Client: Which surface of the target, a DUF4160 domain-containing protein from Flavobacteriia, does this nanobody cover?

Target: MPKIAIYKFLTFFIFAYDALNEPPHLHIVKEKGNRQRSAKIWLETFKVAEKGTLNEKELNQAISLIKKNQIILIDSFNKVKNGQKITTIKLK

Starting nanobody: DVQLQESGGGLVQAGGSLRLSCAASGSTLTDYLVGWWRQAPGKEREFVARIDRDGDIDLADSVKGRFTISIDSAENTLALQMNRLKPEDTAVYYCFAYNGTLYWGQGTQVTVSS

Computed backbone of the complex, before any changes:
């Protein structure tokens, strides 16, 4: 499960298998959180598909970070989808 | 496929204005998510502004009220009007276009002197 980005205690990642057939998206967990219960956010629309274990403040923070970094996150998603290596992005 | 060419960068005094242009060829810009990123020396690229295909505009907090992004459909160009420039706006500015594939311009240098 490639790690796309990190911000403090938030980890943004994808399930590589799911990336093959879905629009660009990210899963988000808190550090050491259960990745099977992650939040899911669409990168093109910013809509929340799953809240996972994030509260509203954490979801809003994740959305804000995604909006600020949208294009580079989509680029990393597409690299993973195409079997390319990526470097984890430290978001600000 | 779209090809992007930035222009309009240069040296300007603080408080001044510049207008950047991004000329597109090969495709119509209004079919894309388009925008600007910038990179200051020794820093990572940061988001500046974008227009989505519905025409919705987002700007970075650091440039709200000072920068304006627009598309000239007749010229097929994306513009960034930069007013009240500050030294911290000094960077290489890159335009981008996205439709499922991401395209970048080569960048144009903006330098704001005190």
């Amino acid at each position: 499960m490639p790690k796309i980005a990190i911000y403090k205690f938030l980890t943004f990642f994808i399930f590589a298998y799911d990336a093959l057939n879905e629009p660009p998206h990210l899963h988000i967990v808190k550090e050491k959180g259960n990745r099977q219960r992650s939040a899911k956010i669409w990168l093109e629309t910013f809509k929340v598909a799953e809240k996972g274990t994030l509260n509203e403040k954490e979801l809003n923070q994740a959305i804000s970070l995604i909006k600020k970094n949208q294009i580079i996150l989509i680029d990393s998603f597409n690299k993973v989808k195409n079997g390319q290596k990526i470097t984890t992005i430290k978001l600000k | 496929d779209v090809q992007l060419q930035e222009s309009g960068g240069g040296l300007v005094q603080a408080g001044g204005s510049l207008r950047l242009s991004c000329a597109a060829s090969g495709s119509t810009l209004t079919d894309y998510l388009v925008g600007w990123w910038r990179q200051a020396p020794g820093k990572e690229r940061e988001f500046v502004a974008r227009i989505d295909r519905d025409g919705d505009i987002d700007l970075a907090d650091s440039v709200k009220g000072r920068f304006t992004i627009s598309i000239d459909s007749a010229e097929n160009t994306l513009a960034l009007q930069m007013n009240r420039l500050k030294p911290e706006d000094t960077a290489v500015y890159y335009c981008f276009a996205y439709n499922g594939t991401l395209y970048w311009g080569q960048g144009t240098q903006v330098t704001v002197s005190s």

Consultant: Mainly a helical stretch from Lys67 to Asn78, plus nearby loop residue Glu44. Numbering is sequential along each chain, without an antibody scheme. All structures and binding outcomes here are computed, not measured.

Client: The starting design is our first template. Does binding go down after p.Phe96Pro?

Consultant: Yes, it is predicted to drop. Phe96 in CDR3 packs against target Ile71; with proline, no reliable pose emerges. Losing that hydrophobic cover may matter here.

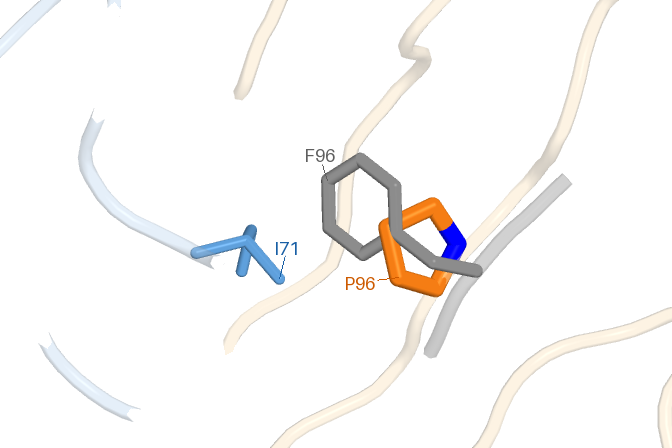
p.Phe96Pro beside target Ile71, with the old side chain gray, the new orange and target residues blue. Each close-up shows one of several predicted models, with close polar atoms joined by dashes; some don't hold up in repeat predictions, and the text doesn't count them.

Client: Should p.Gly35Ser with p.Gly100Leu go into affinity maturation?

Consultant: Optional; predicted binding seems unaffected, so the template stays. Position 35 in CDR1 makes no lasting contact, and 100 in CDR3 only grazes target Asn78, before and after. Gains and losses elsewhere may cancel.

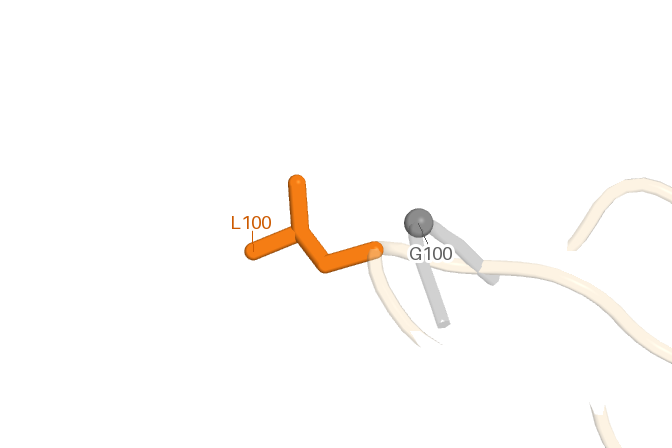
p.Gly100Leu, with no target residue close enough to draw.

Client: Does p.Phe96Pro with p.Gly100Leu favour binding or disfavour it?

Consultant: Neither, the prediction suggests, and the template stands. Pro96 only brushes target Ile71, but binder Asp61 gains a salt bridge with target Lys68. Leu100 seems to offset the proline, though it has no steady contact to explain how.

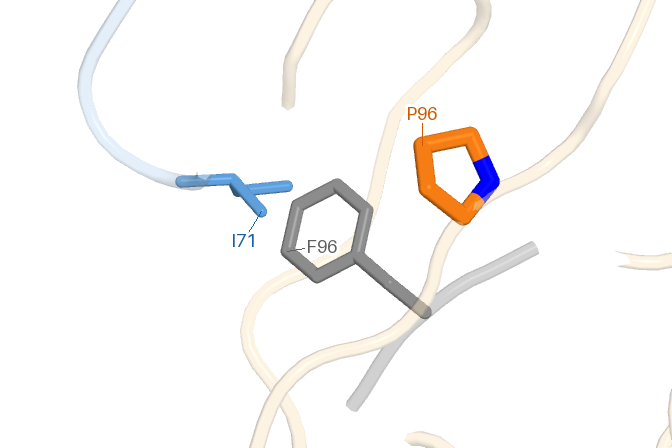
p.Phe96Pro beside target Ile71.

Client: Is binding preserved, improved or reduced following p.Leu33Ile?

Consultant: Improved, in the model, making this the template. In CDR1, Leu33 skims target Gln70 and Ile71, whereas Ile33 packs against target Glu44. Binder Arg50 also gains packing on target Phe46, and binder Asp58 a salt bridge with target Lys67. Isoleucine's branching near the backbone may seat the binder better.

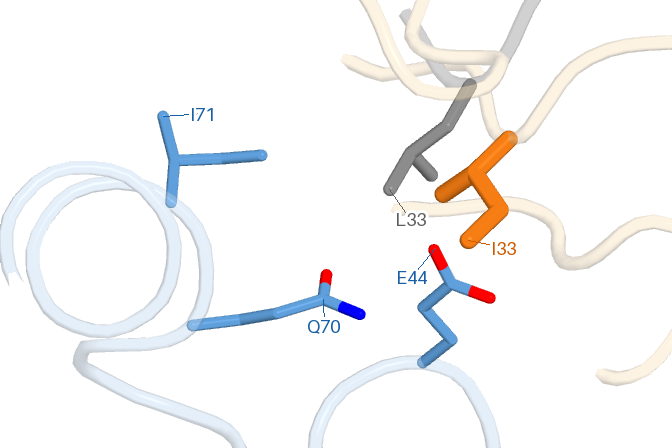
p.Leu33Ile among target Glu44, Gln70 and Ile71.

Client: If we swap in p.Arg50Asn and p.Tyr98Arg, does the binder hold on differently?

Consultant: Yes, its predicted hold is far weaker, with no dependable pose. Arg50 in CDR2 hydrogen-bonds to target Gln70 and the Lys67 backbone, which asparagine may be too short to reach. Tyr98 in CDR3 hydrogen-bonds to target Glu44 and packs on Ile74. Either loss could be responsible.

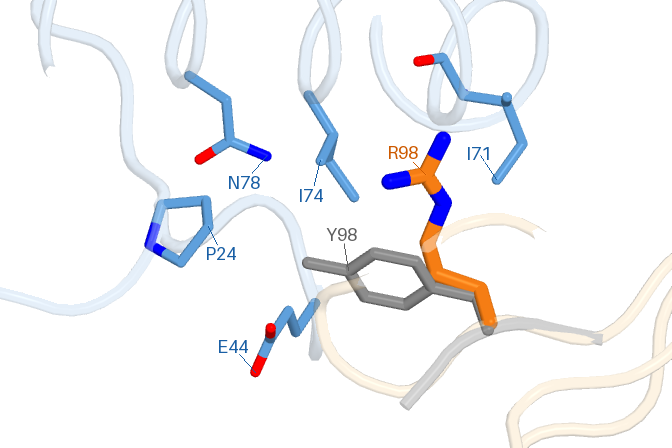
p.Tyr98Arg laid onto the earlier pose, near target Glu44 and Ile74.

Client: How do p.Ile33Asn and p.Asp52Asn affect the bound state?

Consultant: The modelled complex is strongly destabilised, its pose uncertain. Ile33's packing on target Glu44 may need a nonpolar side chain, but Asp52 in CDR2, which grazes target Phe46, also loses its charge.

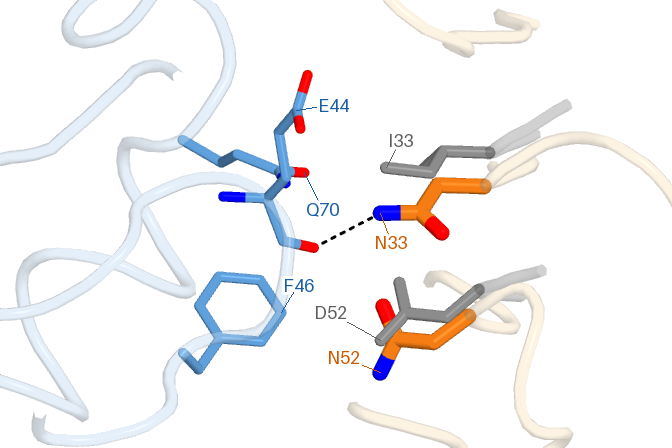
p.Ile33Asn and p.Asp52Asn near target Glu44, Phe46 and Gln70.

Client: On the current template, does binding go down after p.Phe96Pro with p.Gly100Leu?

Consultant: Yes, predicted binding falls. Pro96 still packs on target Ile71 and Leu100 brushes Asn78, but the pose shifts. Binder Asp58 loses its salt bridge to target Lys67, and Tyr98 its hydrogen bond to target Glu44. A previously neutral pair thus seems sensitive to its background.

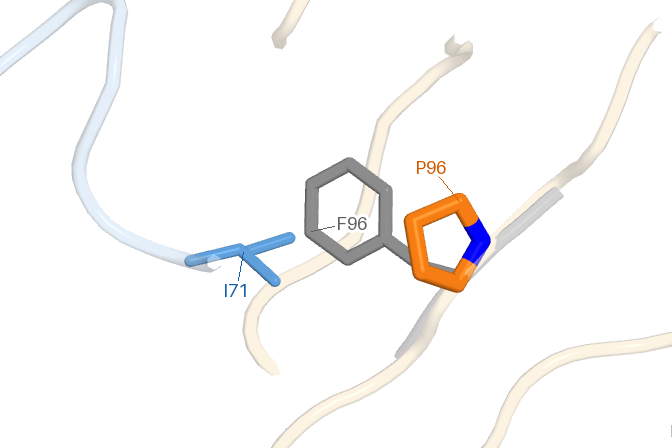
p.Phe96Pro beside target Ile71, with the old binder laid onto the new pose.

Client: Should p.Phe96Met with p.Leu102Phe go into affinity maturation?

Consultant: No; the pair is expected to undermine binding badly. In CDR3, Phe102 adds target Ile74 to leucine's Ile71 contact, but Met96 loses Ile71. The pose moves, and binder Arg50 loses its bond to the target Lys67 backbone. Extra local packing apparently cannot compensate.

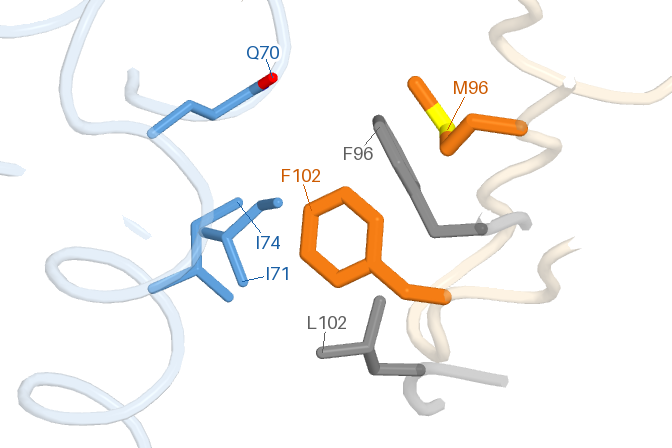
p.Phe96Met and p.Leu102Phe near target Gln70, Ile71 and Ile74.

Client: Does p.Tyr98Ile favour binding or disfavour it?

Consultant: Neither, by prediction, so it is set aside. Isoleucine loses the hydrogen bond to target Glu44 but keeps the packing and adds Gln70. Binder Arg53 now pairs with target Glu44, and the Gly100 backbone bonds to target Glu44 and Asn78, while Asp58 releases target Lys67. It looks like an even trade.

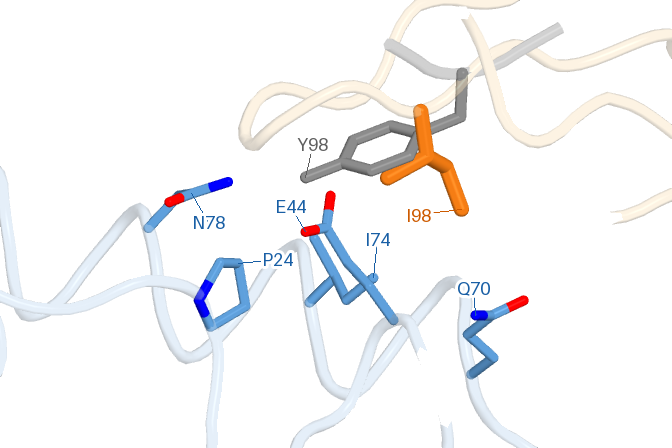
p.Tyr98Ile among target Glu44, Gln70, Ile74 and Asn78.

Client: Is binding preserved, improved or reduced following p.Asp58Tyr?

Consultant: Greatly reduced, the model suggests, with no trustworthy pose. Asp58 in CDR2 forms a salt bridge with target Lys67. Since the previous variant tolerates losing that bridge, tyrosine's bulk may matter alongside the missing charge.

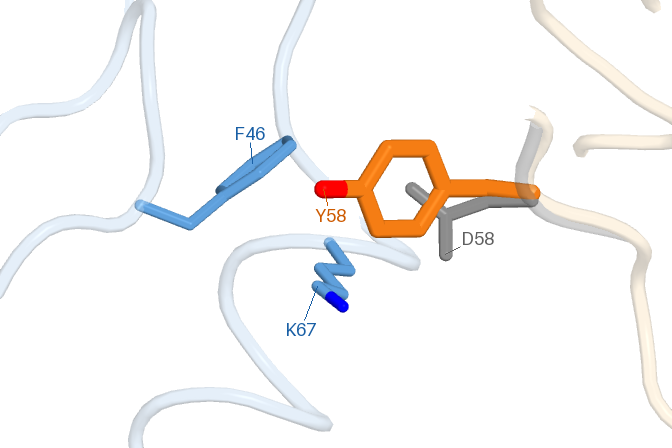
p.Asp58Tyr laid onto the earlier pose, near target Phe46 and Lys67.

Client: If we swap in p.Asp52Lys and p.Tyr98Asp, does the hold change?

Consultant: Yes, it is predicted to loosen drastically, leaving no clear pose. Asp98 would put a negative charge where tyrosine meets target Glu44, plausibly repelling it. The charge reversal at 52, near target Phe46, could also contribute.

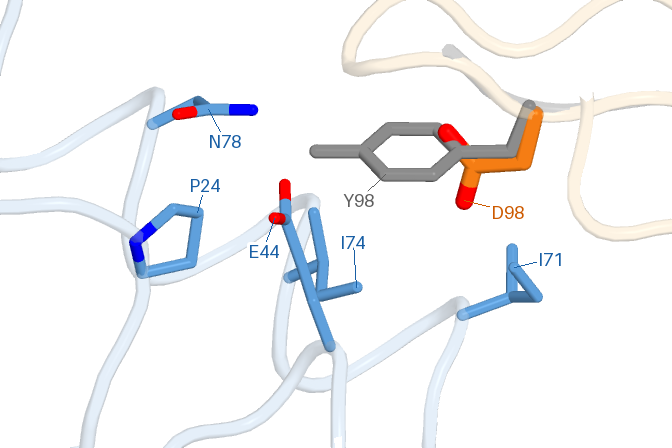
p.Tyr98Asp laid onto the earlier pose, near target Glu44 and Ile74.

Client: What do p.Asp31Asn and p.Leu102Phe do to the bound state?

Consultant: They sharply destabilise it in the prediction, and the pose is unresolved. Asp31 in CDR1 has no stable contact, while Leu102 rests on target Ile71. Crowding by phenylalanine is plausible, but untested alone.

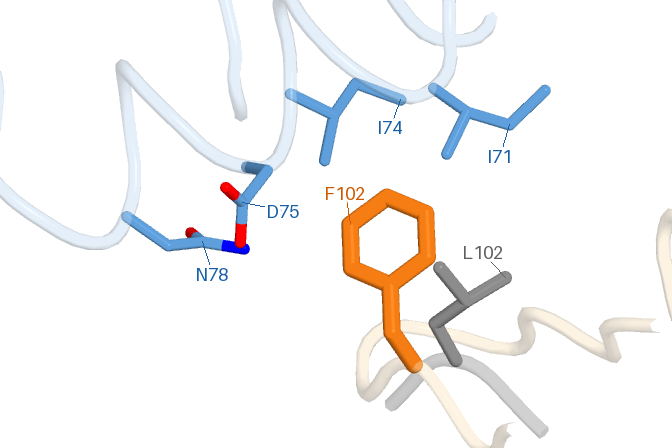
p.Leu102Phe near target Ile71, Ile74, Asp75 and Asn78.

Client: Does binding go down after p.Asp58Gln with p.Tyr98Asn?

Consultant: Yes, steeply in the model, which finds no convincing pose. Glutamine lacks the charge to pair with target Lys67, and asparagine offers little hydrophobic surface to target Ile74. Their effects cannot be separated.

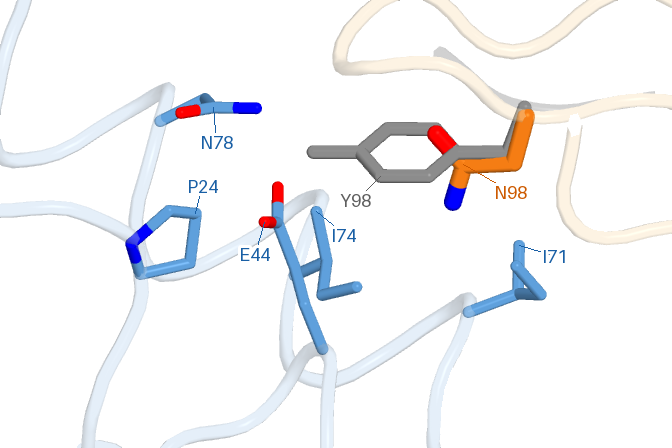
p.Tyr98Asn laid onto the earlier pose, near target Glu44 and Ile74.

Client: Should p.Phe96Tyr with p.Tyr98Phe go into affinity maturation?

Consultant: No; predicted binding suffers greatly, and the pose is doubtful. One hydroxyl appears by hydrophobic target Ile71, while the one bonding to target Glu44 disappears. Keeping both rings seems insufficient.

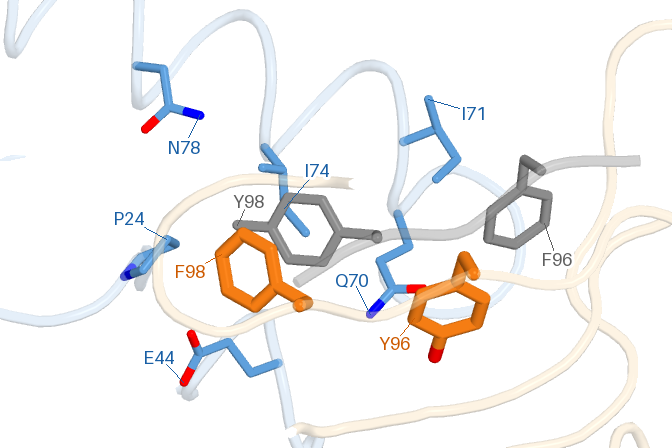
p.Phe96Tyr and p.Tyr98Phe near target Glu44, Ile71 and Ile74.

Client: Does p.Ile33Thr with p.Leu102Phe favour binding or disfavour it?

Consultant: It strongly disfavours modelled binding, with no settled pose. Threonine keeps isoleucine's branching but offers less nonpolar surface to target Glu44, and phenylalanine again adds bulk by target Ile71. Either could be costly.

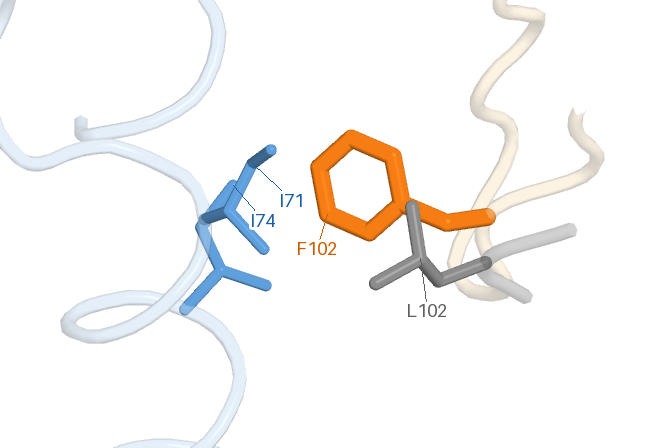
p.Leu102Phe near target Ile71 and Ile74.

Client: Is binding preserved, improved or reduced following p.Arg50Gly with p.Tyr98His?

Consultant: Much reduced, by prediction, and no credible pose remains. Glycine removes the side chain that meets target Phe46, Lys67 and Gln70. Histidine may also cover target Ile74 less well than tyrosine.

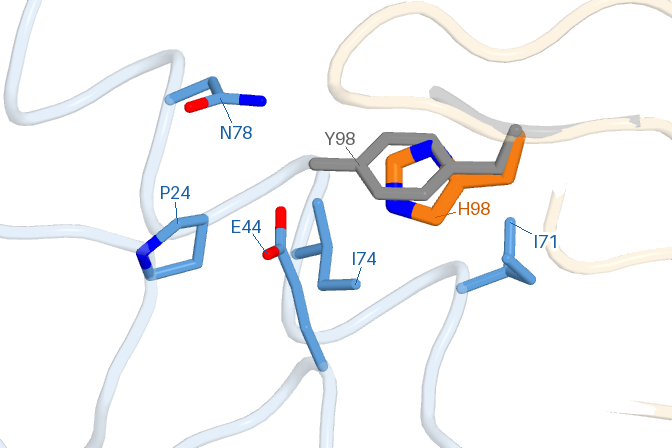
p.Tyr98His laid onto the earlier pose, near target Glu44 and Ile74.

Client: If we swap in p.Phe96Pro and p.Tyr98Ile, does the binder hold on differently?

Consultant: Yes, it is predicted to hold better, and this becomes the template. Pro96 only grazes target Ile71, while Ile98 packs on target Glu44, Gln70 and Ile74. The Arg53 salt bridge and Gly100 backbone bonds seen with Ile98 alone return. Neither edit helped singly, though proline was tested on the starting design. Perhaps it shapes CDR3 to suit isoleucine; the contacts don't settle this.

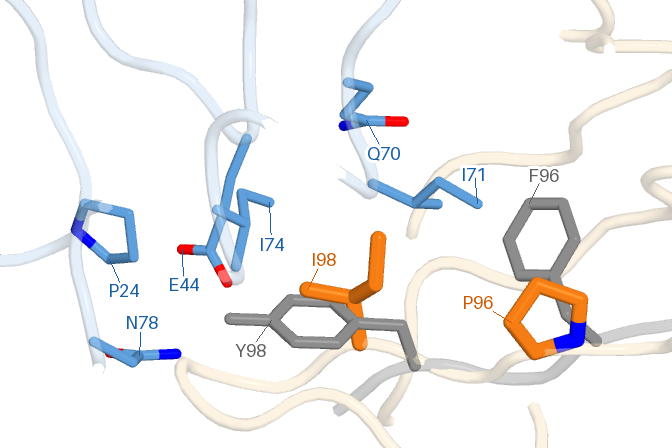
p.Phe96Pro and p.Tyr98Ile among target Glu44, Gln70, Ile71, Ile74 and Asn78.

Client: On this template, how do p.Gly35Ser and p.Gly100Leu affect the bound state?

Consultant: The computed complex is stabilised, so both join the template. Ser35 now brushes target Ile71, and Leu100 keeps the backbone bond to target Asn78 but not Glu44. Binder Ile33 moves from target Glu44 to Gln70 and Arg53 loses its bridge, while framework Trp37 and Phe47 gain packing on target Ile72 and Lys68. Closer seating on the helix may explain why this once neutral pair helps.

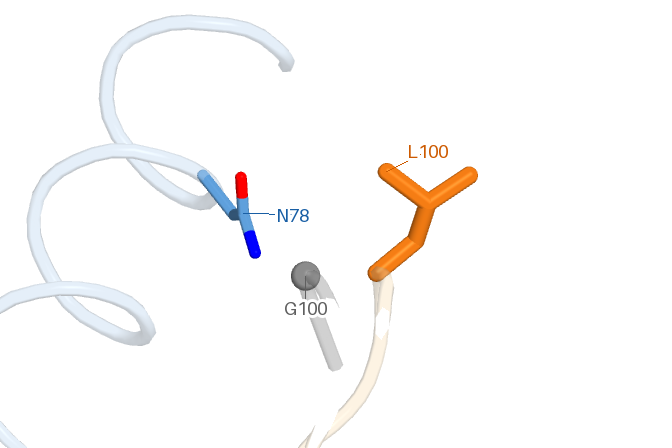
p.Gly100Leu near target Asn78, with the old binder laid onto the new pose.

Client: Does binding go down after p.Ile33Leu with p.Thr101Val?

Consultant: No, it is predicted to stay level, and the template is kept. Leu33 trades packing on target Gln70 for several glancing contacts, and position 101 in CDR3 makes no steady contact either way. Isoleucine's earlier advantage may depend on context.

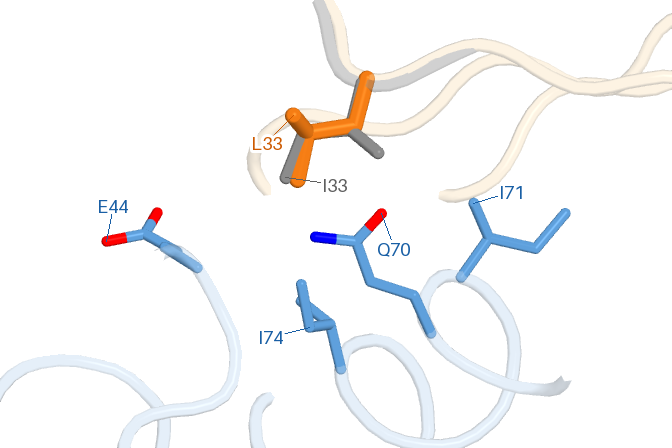
p.Ile33Leu among target Glu44, Gln70, Ile71 and Ile74.

Client: Which design is best overall?

Consultant: The one carrying p.Leu33Ile, p.Gly35Ser, p.Phe96Pro, p.Tyr98Ile and p.Gly100Leu. It is predicted to bind far better than the start, with a confidently modelled interface.

Final nanobody: DVQLQESGGGLVQAGGSLRLSCAASGSTLTDYIVSWWRQAPGKEREFVARIDRDGDIDLADSVKGRFTISIDSAENTLALQMNRLKPEDTAVYYCPAINLTLYWGQGTQVTVSS

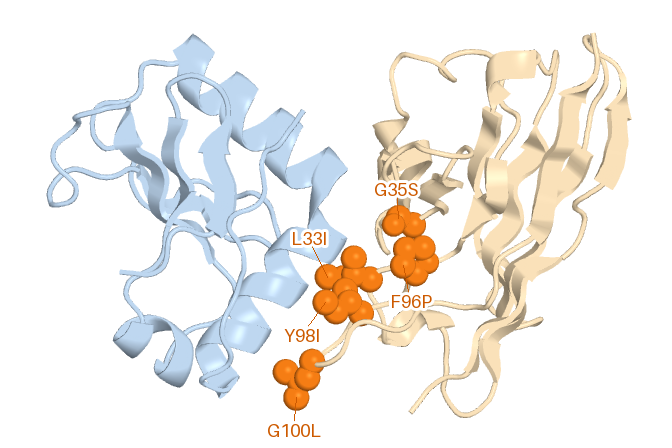
The final complex, target pale blue and binder pale orange, with side chains that differ from the start as orange spheres.

Client: What does this target want from a binder?

Consultant: The predictions favour nonpolar cover along its helix: binder Pro96, Ile98 and Leu102 around target Ile71, Ile98 also on Ile74, Trp37 on Ile72, Phe47 on Lys68, and isoleucine or leucine at 33 near Gln70. Polar contacts flank this patch. Binder Arg50 lies against target Phe46 and Lys67 and bonds to Gln70, Asp58 sits against Lys67, the backbone at 99 and 100 bonds to target Asn78, and the binder's own Glu44 pairs with target Lys92.

They disfavour tyrosine at 58, and proline at 96 as a lone edit to the starting design. They also argue against shortening Arg50, polar residues at 33, charged or small polar residues at 98 and phenylalanine at 102, although those appear only in paired edits. Above all, they favour judging edits in combination, since the same pair can be neutral on one template and helpful on another.